# Side-chain substitutions in a nanobody directed at a Leptospira thiol-disulfide isomerase

A binding site made largely of loops poses a mixed chemical problem. Here, exposed tryptophan and proline rings lie among acidic side chains and open stretches of backbone, so a binder must cover nonpolar surface while accommodating the polar groups it takes out of water. The target is a thiol-disulfide isomerase from Leptospira, possibly a single domain of the protein, and the binder is a nanobody of 120 residues. All structures and binding effects described here are computed rather than measured, and may be mistaken.

Target sequence: MIVLDFWATWCEPCAKAVPTINEWKHSVSETDFVFRGINTDTTEPLDKIKKDMIRLNMSYPTLLDKDWKMTDFYKVEGIPCVLVFDRSGKIVYRQYGLEKEDLTGLLIRSHVWAKSDLP

Starting nanobody sequence: QVQLQESGGGLVQPGGSLRLSCTASESIRSLFMVGWYRQISGKERELVARIYIETGEADYSDSVKGRFTITRDNTKNTVYLQMNSLKRGDTAVYYCNAARLLRGVLYFIWGQGTQVTVSS

Predicted complex (target, then binder):
């Protein structure tokens, strides 16, 4: 399973989602789930983005969507946005905004996804 | 359903000036941020300038600092980009962009773009 977190350095609500995503990542198996940020700032240098990741306490690495190709292709209409993909690359979950109260549902879903996505 | 309409693009000689306008179909007071991005042919889309509507604070890319000024007029629901000392490298399609805050999500809104051509 792949979890993508779409965010930007100017996005204050994205900062509020990070603690919940960190706890989600910590509560699932690294053999079953890979977590990645997708940065949508376009042309920001990597070192500035890494600095902001430290400030936000992001526990997962980020990829750059320099020209918004991923954002447009997956029809991400706003941030923060979480996408979950199965092993075939199919989107099985899409969430705009993420708060602490969402964590229990994500853990239940993650348990089901891990069983369904077996080789 | 906020829509953005750009105007003010065109052909200008090096050293000249243009003012771009971005008018929202609703009050810009409901928007978190309005900005300008540009896409130079064959290159990635890049930030030019943005203004945070509540505070009036603005950010500029290094390539335009000192030459471009972004301003807002809340009464006309319009954001302006004053572009001075234009260079051939400023030739691009300029897109108005906004982010609307709704229930802890910043939703993206894009205009259709306006062409700016700097040529002698």
């Amino acid at each position: 399973m792949i979890v993508l977190d779409f965010w930007a350095t100017w996005c204050e609500p994205c900062a509020k989602a990070v603690p919940t995503i960190n706890e989600w990542k910590h509560s699932v198996s690294e053999t079953d789930f890979v977590f990645r940020g997708i940065n949508t700032d376009t042309t920001e240098p990597l070192d500035k983005i890494k600095k902001d990741m430290i400030r936000l306490n992001m526990s997962y690495p980020t990829l750059l969507d320099k020209d918004w190709k991923m954002t447009d292709f997956y029809k991400v209409e706003g941030i923060p946005c979480v996408l979950v993909f199965d092993r075939s690359g199919k989107i099985v979950y899409r969430q705009y905004g993420l708060e602490k109260e969402d964590l229990t549902g994500l853990l239940i879903r993650s348990h089901v996804w891990a069983k369904s996505d077996l080789p | 359903q906020v829509q953005l309409q750009e105007s003010g693009g065109g052909l200008v000689q090096p050293g000249g000036s243009l003012r771009l306008s971005c008018t929202a179909s609703e009050s810009i007071r409901s928007l978190f941020m309005v900005g300008w991005y540009r896409q130079i042919s064959g290159k990635e889309r890049e930030l030019v300038a943005r203004i945070y509507i509540e505070t009036g604070e603005a950010d500029y890319s290094d390539s335009v600092k000192g030459r471009f000024t972004i301003t807002r007029d809340n009464t006309k629901n319009t954001v302006y980009l004053q572009m001075n000392s234009l260079k051939r490298g400023d030739t691009a399609v300029y897109y108005c962009n906004a982010a609307r805050l709704l229930r802890g999500v910043l939703y993206f809104i894009w205009g259709q773009g306006t062409q700016v051509t700097v040529s002698s």

Residues are numbered sequentially along each chain, not by an antibody scheme. In the starting design, CDR3 runs along target Glu77 to Ile79, all three CDRs reach the region of target Trp10 and Glu12, and framework Arg45 forms a salt bridge with target Asp72. Every substitution is in the binder, and each variant is made from, and compared with, the best design so far.

(1) Y107H replaces a CDR3 tyrosine that rests against target Glu77. The variant ranks worse and is set aside. His107 only grazes target Glu77 and Gly78, which suggests that the smaller ring covers this surface less well. The framework contacts also shift, leaving binder Glu44 near the like charge of target Asp67.

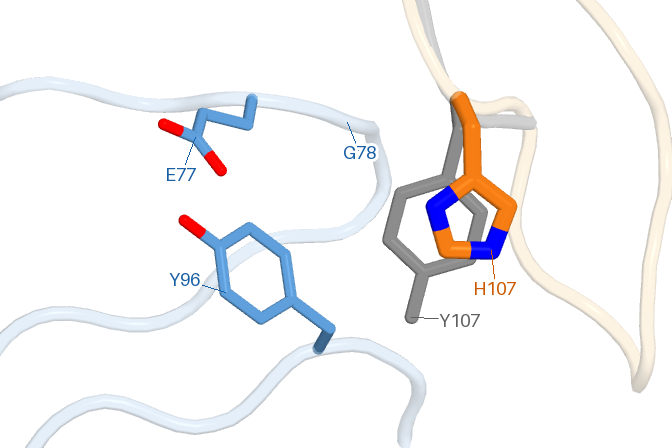
Y107H beside target Glu77, Gly78 and Tyr96, with the old side chain in gray, the new one in orange and target residues in blue. Dashes in these pictures mark polar contacts in a single prediction; the text counts only contacts that most of the models share.

(2) L106D + F108Y alters the two CDR3 residues that hydrogen-bond, backbone to backbone, with target Ile79 and Glu77, respectively. Leu106 also lies against target Trp10, Cys11 and Pro13, while Phe108 meets Trp10, Trp68 and Glu77 to Ile79. Predicted binding is far weaker, and the model cannot place the nanobody reliably. Burying a carboxylate in the leucine's nonpolar surroundings is a plausible cause, although the two changes are not separated.

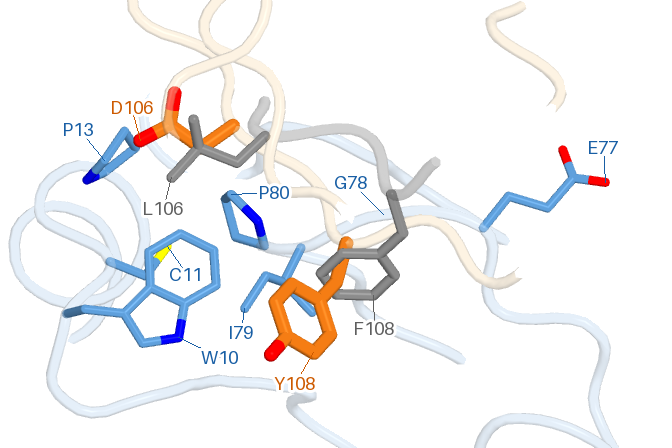
L106D + F108Y, shown with target Trp10, Cys11, Pro13 and Glu77 to Pro80.

(3) R50Y + F108H exchanges CDR2 Arg50, which touches target Trp10, and puts a smaller, more polar ring in place of Phe108. This variant underperforms badly in silico. No dependable binding geometry emerges, so there are no new contacts to interpret. Histidine may suit the hydrophobic surroundings of target Trp68 and Ile79 poorly, but the loss of the arginine could also matter.

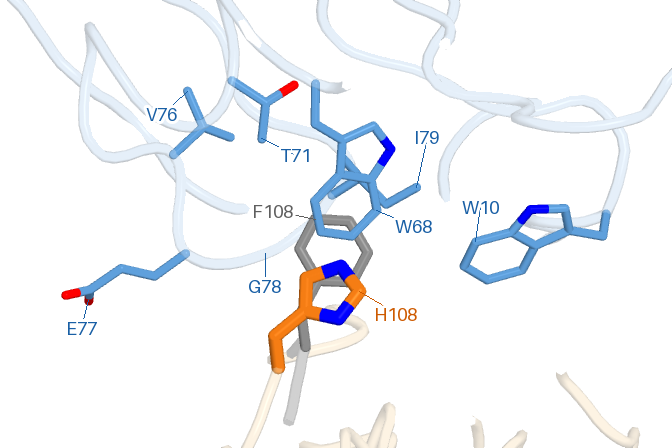
F108H among target Trp10, Trp68 and Val76 to Ile79.

(4) F32R changes a CDR1 phenylalanine that leans on target Glu12. By the model, the variant is more likely to bind, and it becomes the best design so far. Arg32 has no persistent target contact, so direct interactions do not explain the gain, though a positive charge near Glu12 may be favorable. Elsewhere, binder Glu44 gains a salt bridge with target Lys69, while Arg50 and Phe108 ease away from target Trp10.

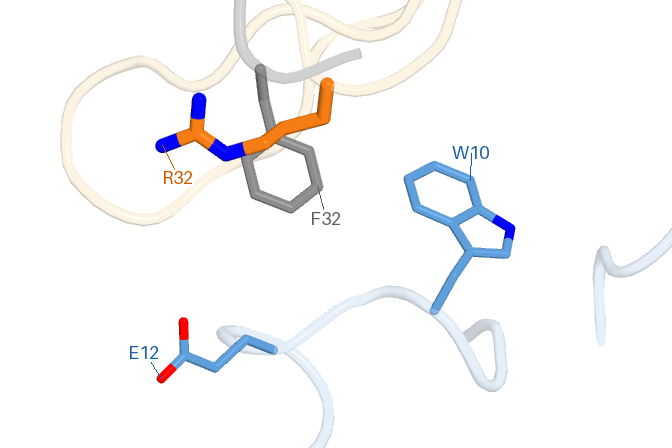
F32R near target Trp10 and Glu12.

(5) G104M + L106H adds a side chain at Gly104, which only skirts target Pro13, Pro80 and Gly97, and replaces the leucine lying against Trp10, Cys11 and Pro13. The ranking is essentially unchanged, and the pair is not kept. Met104 reaches target Pro13, and His106 preserves the leucine's contacts and backbone hydrogen bond. Position 106 thus appears able to hold a moderately polar ring, unless the methionine masks a cost.

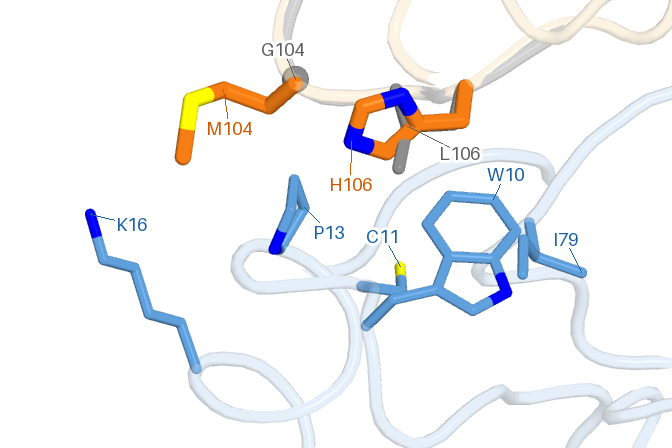
G104M + L106H with target Trp10, Cys11, Pro13, Lys16 and Ile79.

(6) D59M + F108Y removes a CDR2 aspartate close to the like charge of target Glu44, and adds a hydroxyl to the ring that meets target Trp68 and Glu77 to Ile79. The modelled interaction gets weaker. Met59 scarcely reaches the target, whereas Tyr108 retains the phenylalanine's contacts and adds Trp10. Binder Glu44 loses touch with target Lys69, and binder Leu47 with target Thr42. These framework losses may contribute, but neither substitution can be singled out.

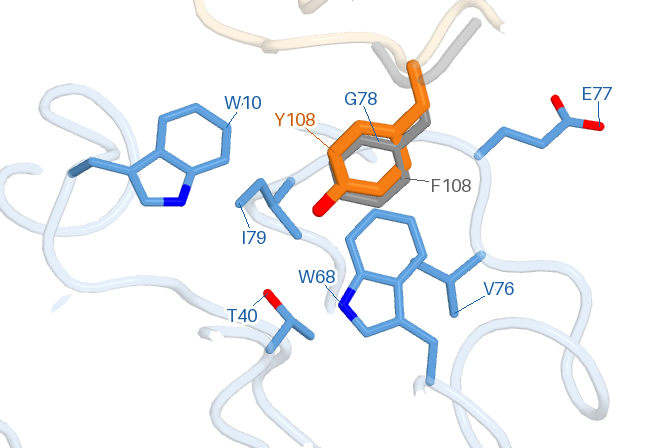
F108Y with target Trp10, Thr40, Trp68 and Val76 to Ile79.

(7) R50A + A99I + F108M shortens Arg50, now only loosely near target Trp10 and Asp41 to Glu44, enlarges CDR3 Ala99, which touches Trp10, and replaces the ring beside target Trp68 with a flexible chain. The variant ranks far worse. The model finds no convincing arrangement of the complex. Crowding of Trp10 by the branched isoleucine and loss of the flat aromatic surface are both possible reasons, and the contribution of Ala50 is unknown.

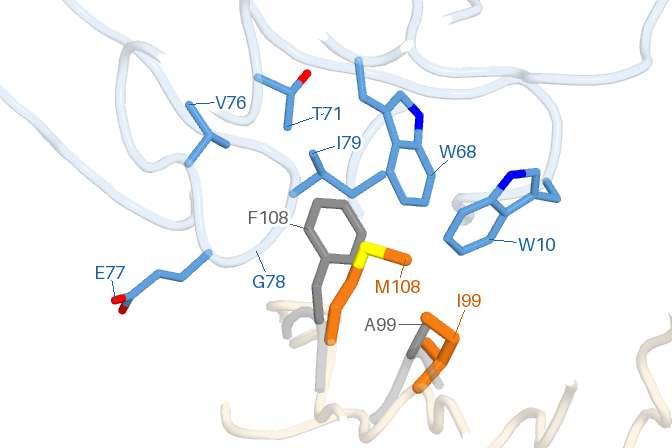
A99I + F108M near target Trp10, Trp68 and Val76 to Ile79.

(8) L106F + Y107W enlarges two neighboring CDR3 residues. Leu106 sits against target Trp10, Cys11 and Pro13, while Tyr107 now only brushes Glu77, Gly78 and Tyr96. Predicted binding is stronger, and both substitutions are carried forward. Phe106 keeps the leucine's contacts and backbone hydrogen bond, and Trp107 settles against target Glu77 and Tyr96. Binder Arg32 and Arg50 also gain hydrogen bonds, to the backbone of target Trp10 and to Thr42, respectively. The broader rings probably cover the surface more fully, though the credit belongs to the pair.

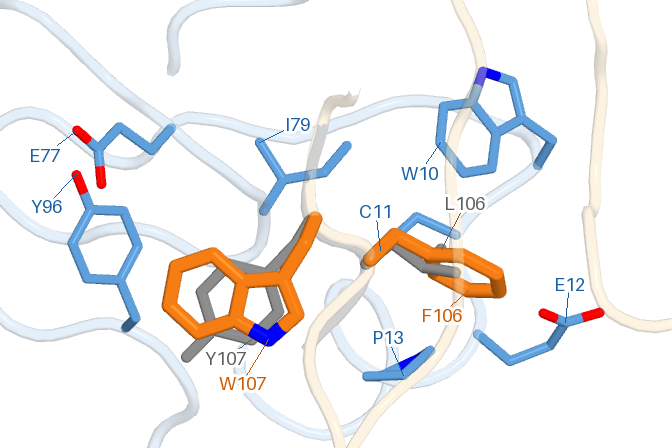
L106F + Y107W with target Trp10 to Pro13, Glu77, Ile79 and Tyr96.

(9) G104E introduces an acid at the glycine lying loosely beside target Pro13, Pro80 and Gly97. The variant performs about equally in silico and is not retained. Glu104 forms a salt bridge with target Lys16, but an exposed ion pair may do little more than repay the water it displaces.

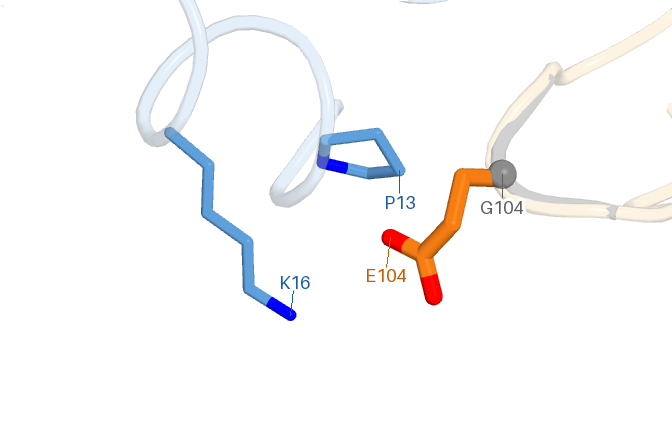
G104E beside target Pro13 and Lys16.

(10) G104D places a shorter acid at the same lightly engaged glycine. By the model, binding is about as likely as before, so glycine stays. Asp104 touches target Pro13 and makes no salt bridge. Position 104 seems to lie at the rim of the interface, where an added contact counts for little.

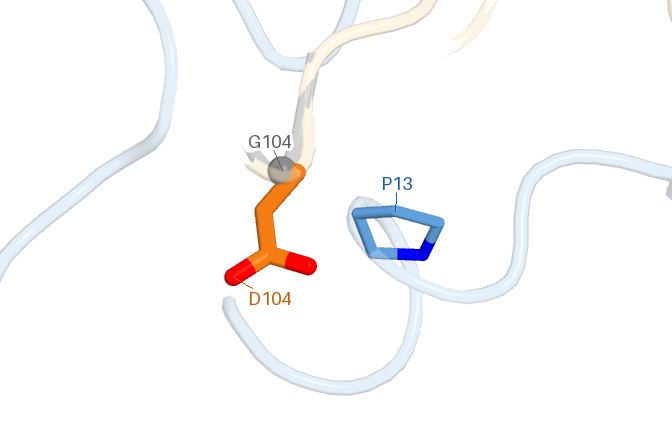
G104D beside target Pro13.

(11) R32A + F106L truncates Arg32 and restores the leucine that faces target Trp10, Cys11 and Pro13. In the best design so far, Arg32 lies against target Trp10, hydrogen-bonds to its backbone and forms a salt bridge with Glu12. The modelled interaction weakens. Ala32 makes only a glancing contact with Trp10, while Leu106 has the same partners as the phenylalanine. The arginine's polar bonds are the more visible loss, but the smaller side chain at 106 may share the cost.

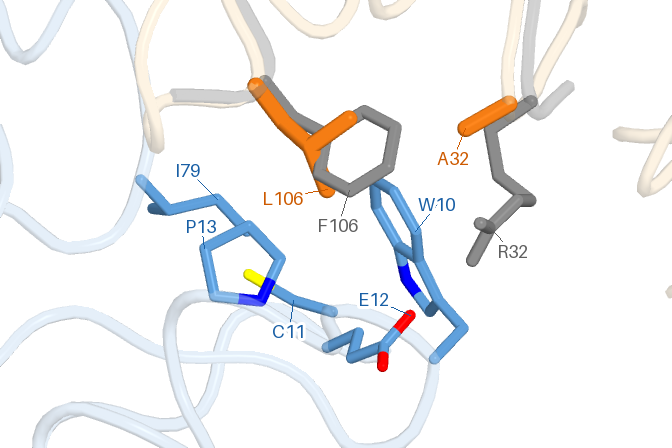
R32A + F106L with target Trp10 to Pro13 and Ile79.

(12) R32S + Y52D + F108Y removes the same arginine, replaces a CDR2 tyrosine at the edge of target Trp10, and adds a hydroxyl to the ring beside target Trp68. Predicted binding hardly moves, and the variant is not adopted. Ser32 still touches Trp10, Asp52 has no lasting contact, and Tyr108 keeps the phenylalanine's interactions. The contacts do not explain why losing the bonds of Arg32, and that of Arg50 to target Thr42, costs so little. Tyrosine is evidently tolerable at 108 in this combination.

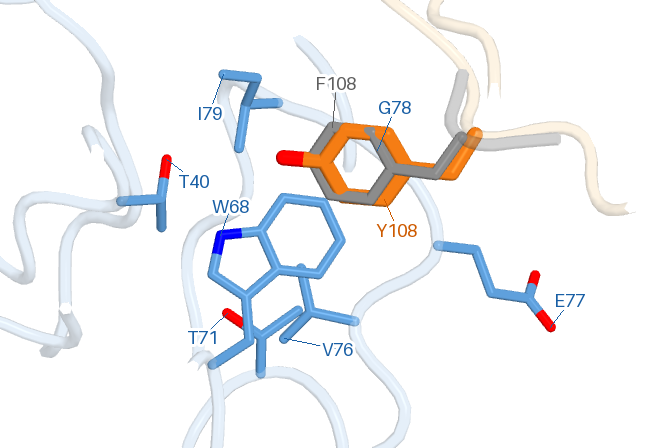
F108Y with target Thr40, Trp68, Thr71 and Val76 to Ile79.

(13) N97V + F108V changes CDR3 Asn97, which has no regular target contact, and shrinks the phenylalanine spanning target Trp68 and Glu77 to Ile79. The variant underperforms in silico. Val97 likewise stays clear of the target. Val108 retains its contact and backbone hydrogen bond with Glu77 but loses Trp68, Gly78 and Ile79, and both Arg32 and Arg50 lose hydrogen bonds. Although binder Tyr37 now reaches Trp68, valine is probably too short to fill the space the ring leaves.

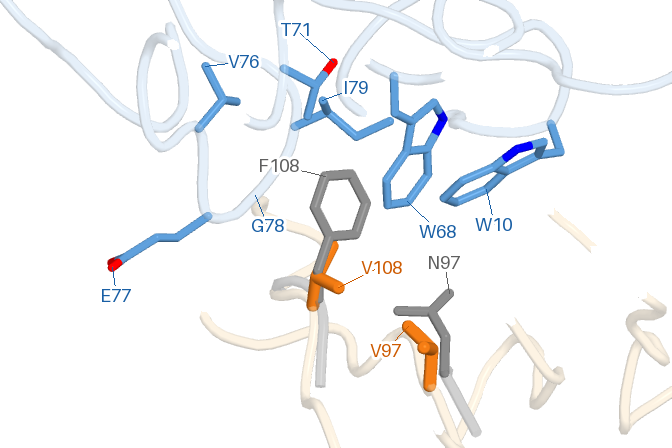
N97V + F108V near target Trp10, Trp68 and Val76 to Ile79.

(14) M33A + Y52W + R100K trims CDR1 Met33, which contacts target Trp10, enlarges Tyr52, which only just reaches it, and exchanges a CDR3 arginine that has no stable target contact. The variant outperforms the best design so far in silico and takes its place. Trp52 now lies against Trp10, while neither Ala33 nor Lys100 engages the target. One reading is that the indole takes over from the methionine as a broader partner for Trp10, but the three effects are not resolved individually.

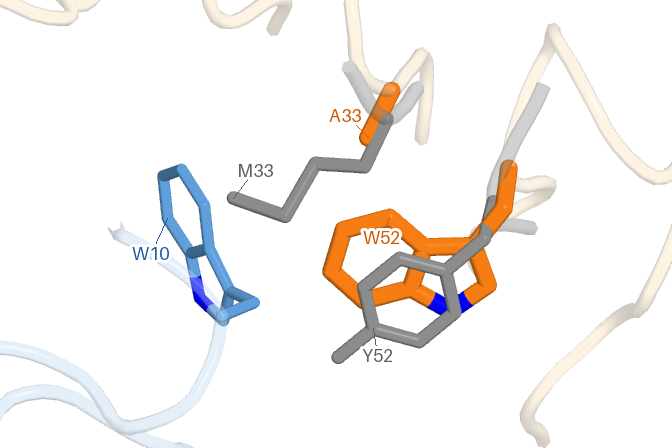
M33A + Y52W around target Trp10.

(15) W52R + G104E replaces that indole against target Trp10 with a charged chain, and again puts glutamate at the glycine near target Pro13. By the model, this variant is much less likely to bind. Arg52 makes no sustained contact, Glu104 only skims its surroundings, including target Lys16, and Arg32 loses its hydrogen bond and salt bridge. Because G104E alone is neutral in variant 9, W52R is the likelier cause. With Met33 already gone, it may leave Trp10 poorly covered.

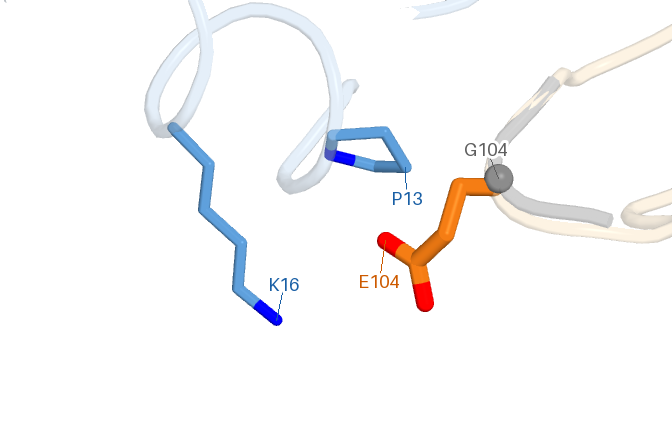
G104E near target Pro13 and Lys16.

(16) R32F restores the starting phenylalanine in place of the arginine bonded to target Glu12 and the Trp10 backbone. The variant ranks worse, so Arg32 remains. Phe32 touches Trp10 but can form neither polar bond. This agrees with variant 4 and suggests that arginine suits this acidic edge better than a nonpolar ring does.

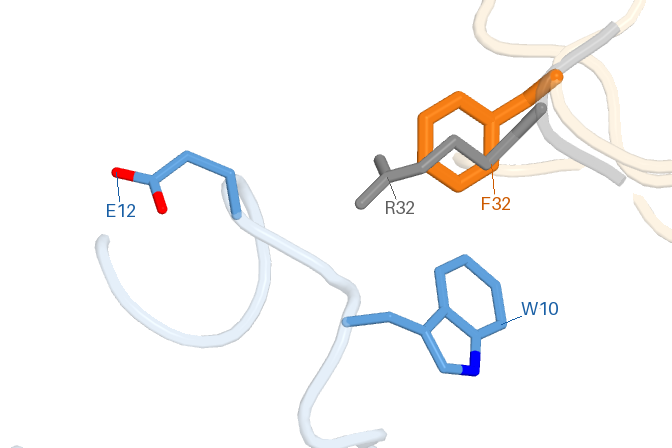
R32F beside target Trp10 and Glu12.

The best design overall is variant 14, which carries F32R + M33A + Y52W + R100K + L106F + Y107W. It ranks far better than the starting design, and its interface is predicted with confidence.

Final nanobody sequence: QVQLQESGGGLVQPGGSLRLSCTASESIRSLRAVGWYRQISGKERELVARIWIETGEADYSDSVKGRFTITRDNTKNTVYLQMNSLKRGDTAVYYCNAAKLLRGVFWFIWGQGTQVTVSS

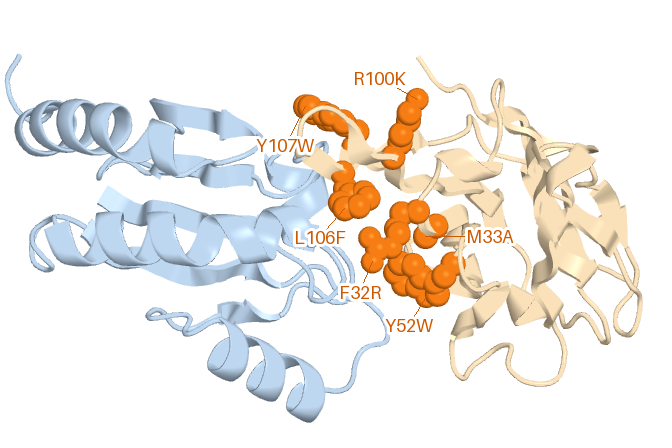
The final complex, with the target in pale blue, the binder in pale orange and the side chains that differ from the start as orange spheres.

The predictions favor a binder whose CDR3 pairs with the target backbone at Glu77 and Ile79 and presents large rings alongside. Binder Phe106 covers target Trp10, Cys11 and Pro13, Trp107 covers Glu77 and Tyr96, and Phe108 spans Trp68 and Glu77 to Ile79, with Val105 and Trp110 on either side. Target Trp10 appears to favor a further aromatic partner at binder position 52 when position 33 is small. At 32, arginine is preferred to phenylalanine, although serine is tolerated in one combination. Further out, binder Arg45 pairs with target Asp72 and Arg50 hydrogen-bonds to target Thr43, while side chains added at 104 bring no predicted benefit.

The model disfavors histidine at 107. Variants with aspartate at 106, with histidine, methionine or valine at 108, or with arginine in place of Trp52 also rank worse, though each includes other substitutions. On these predictions, the choices to avoid are those that shrink the aromatic cover or bring a charge onto the nonpolar center of the site.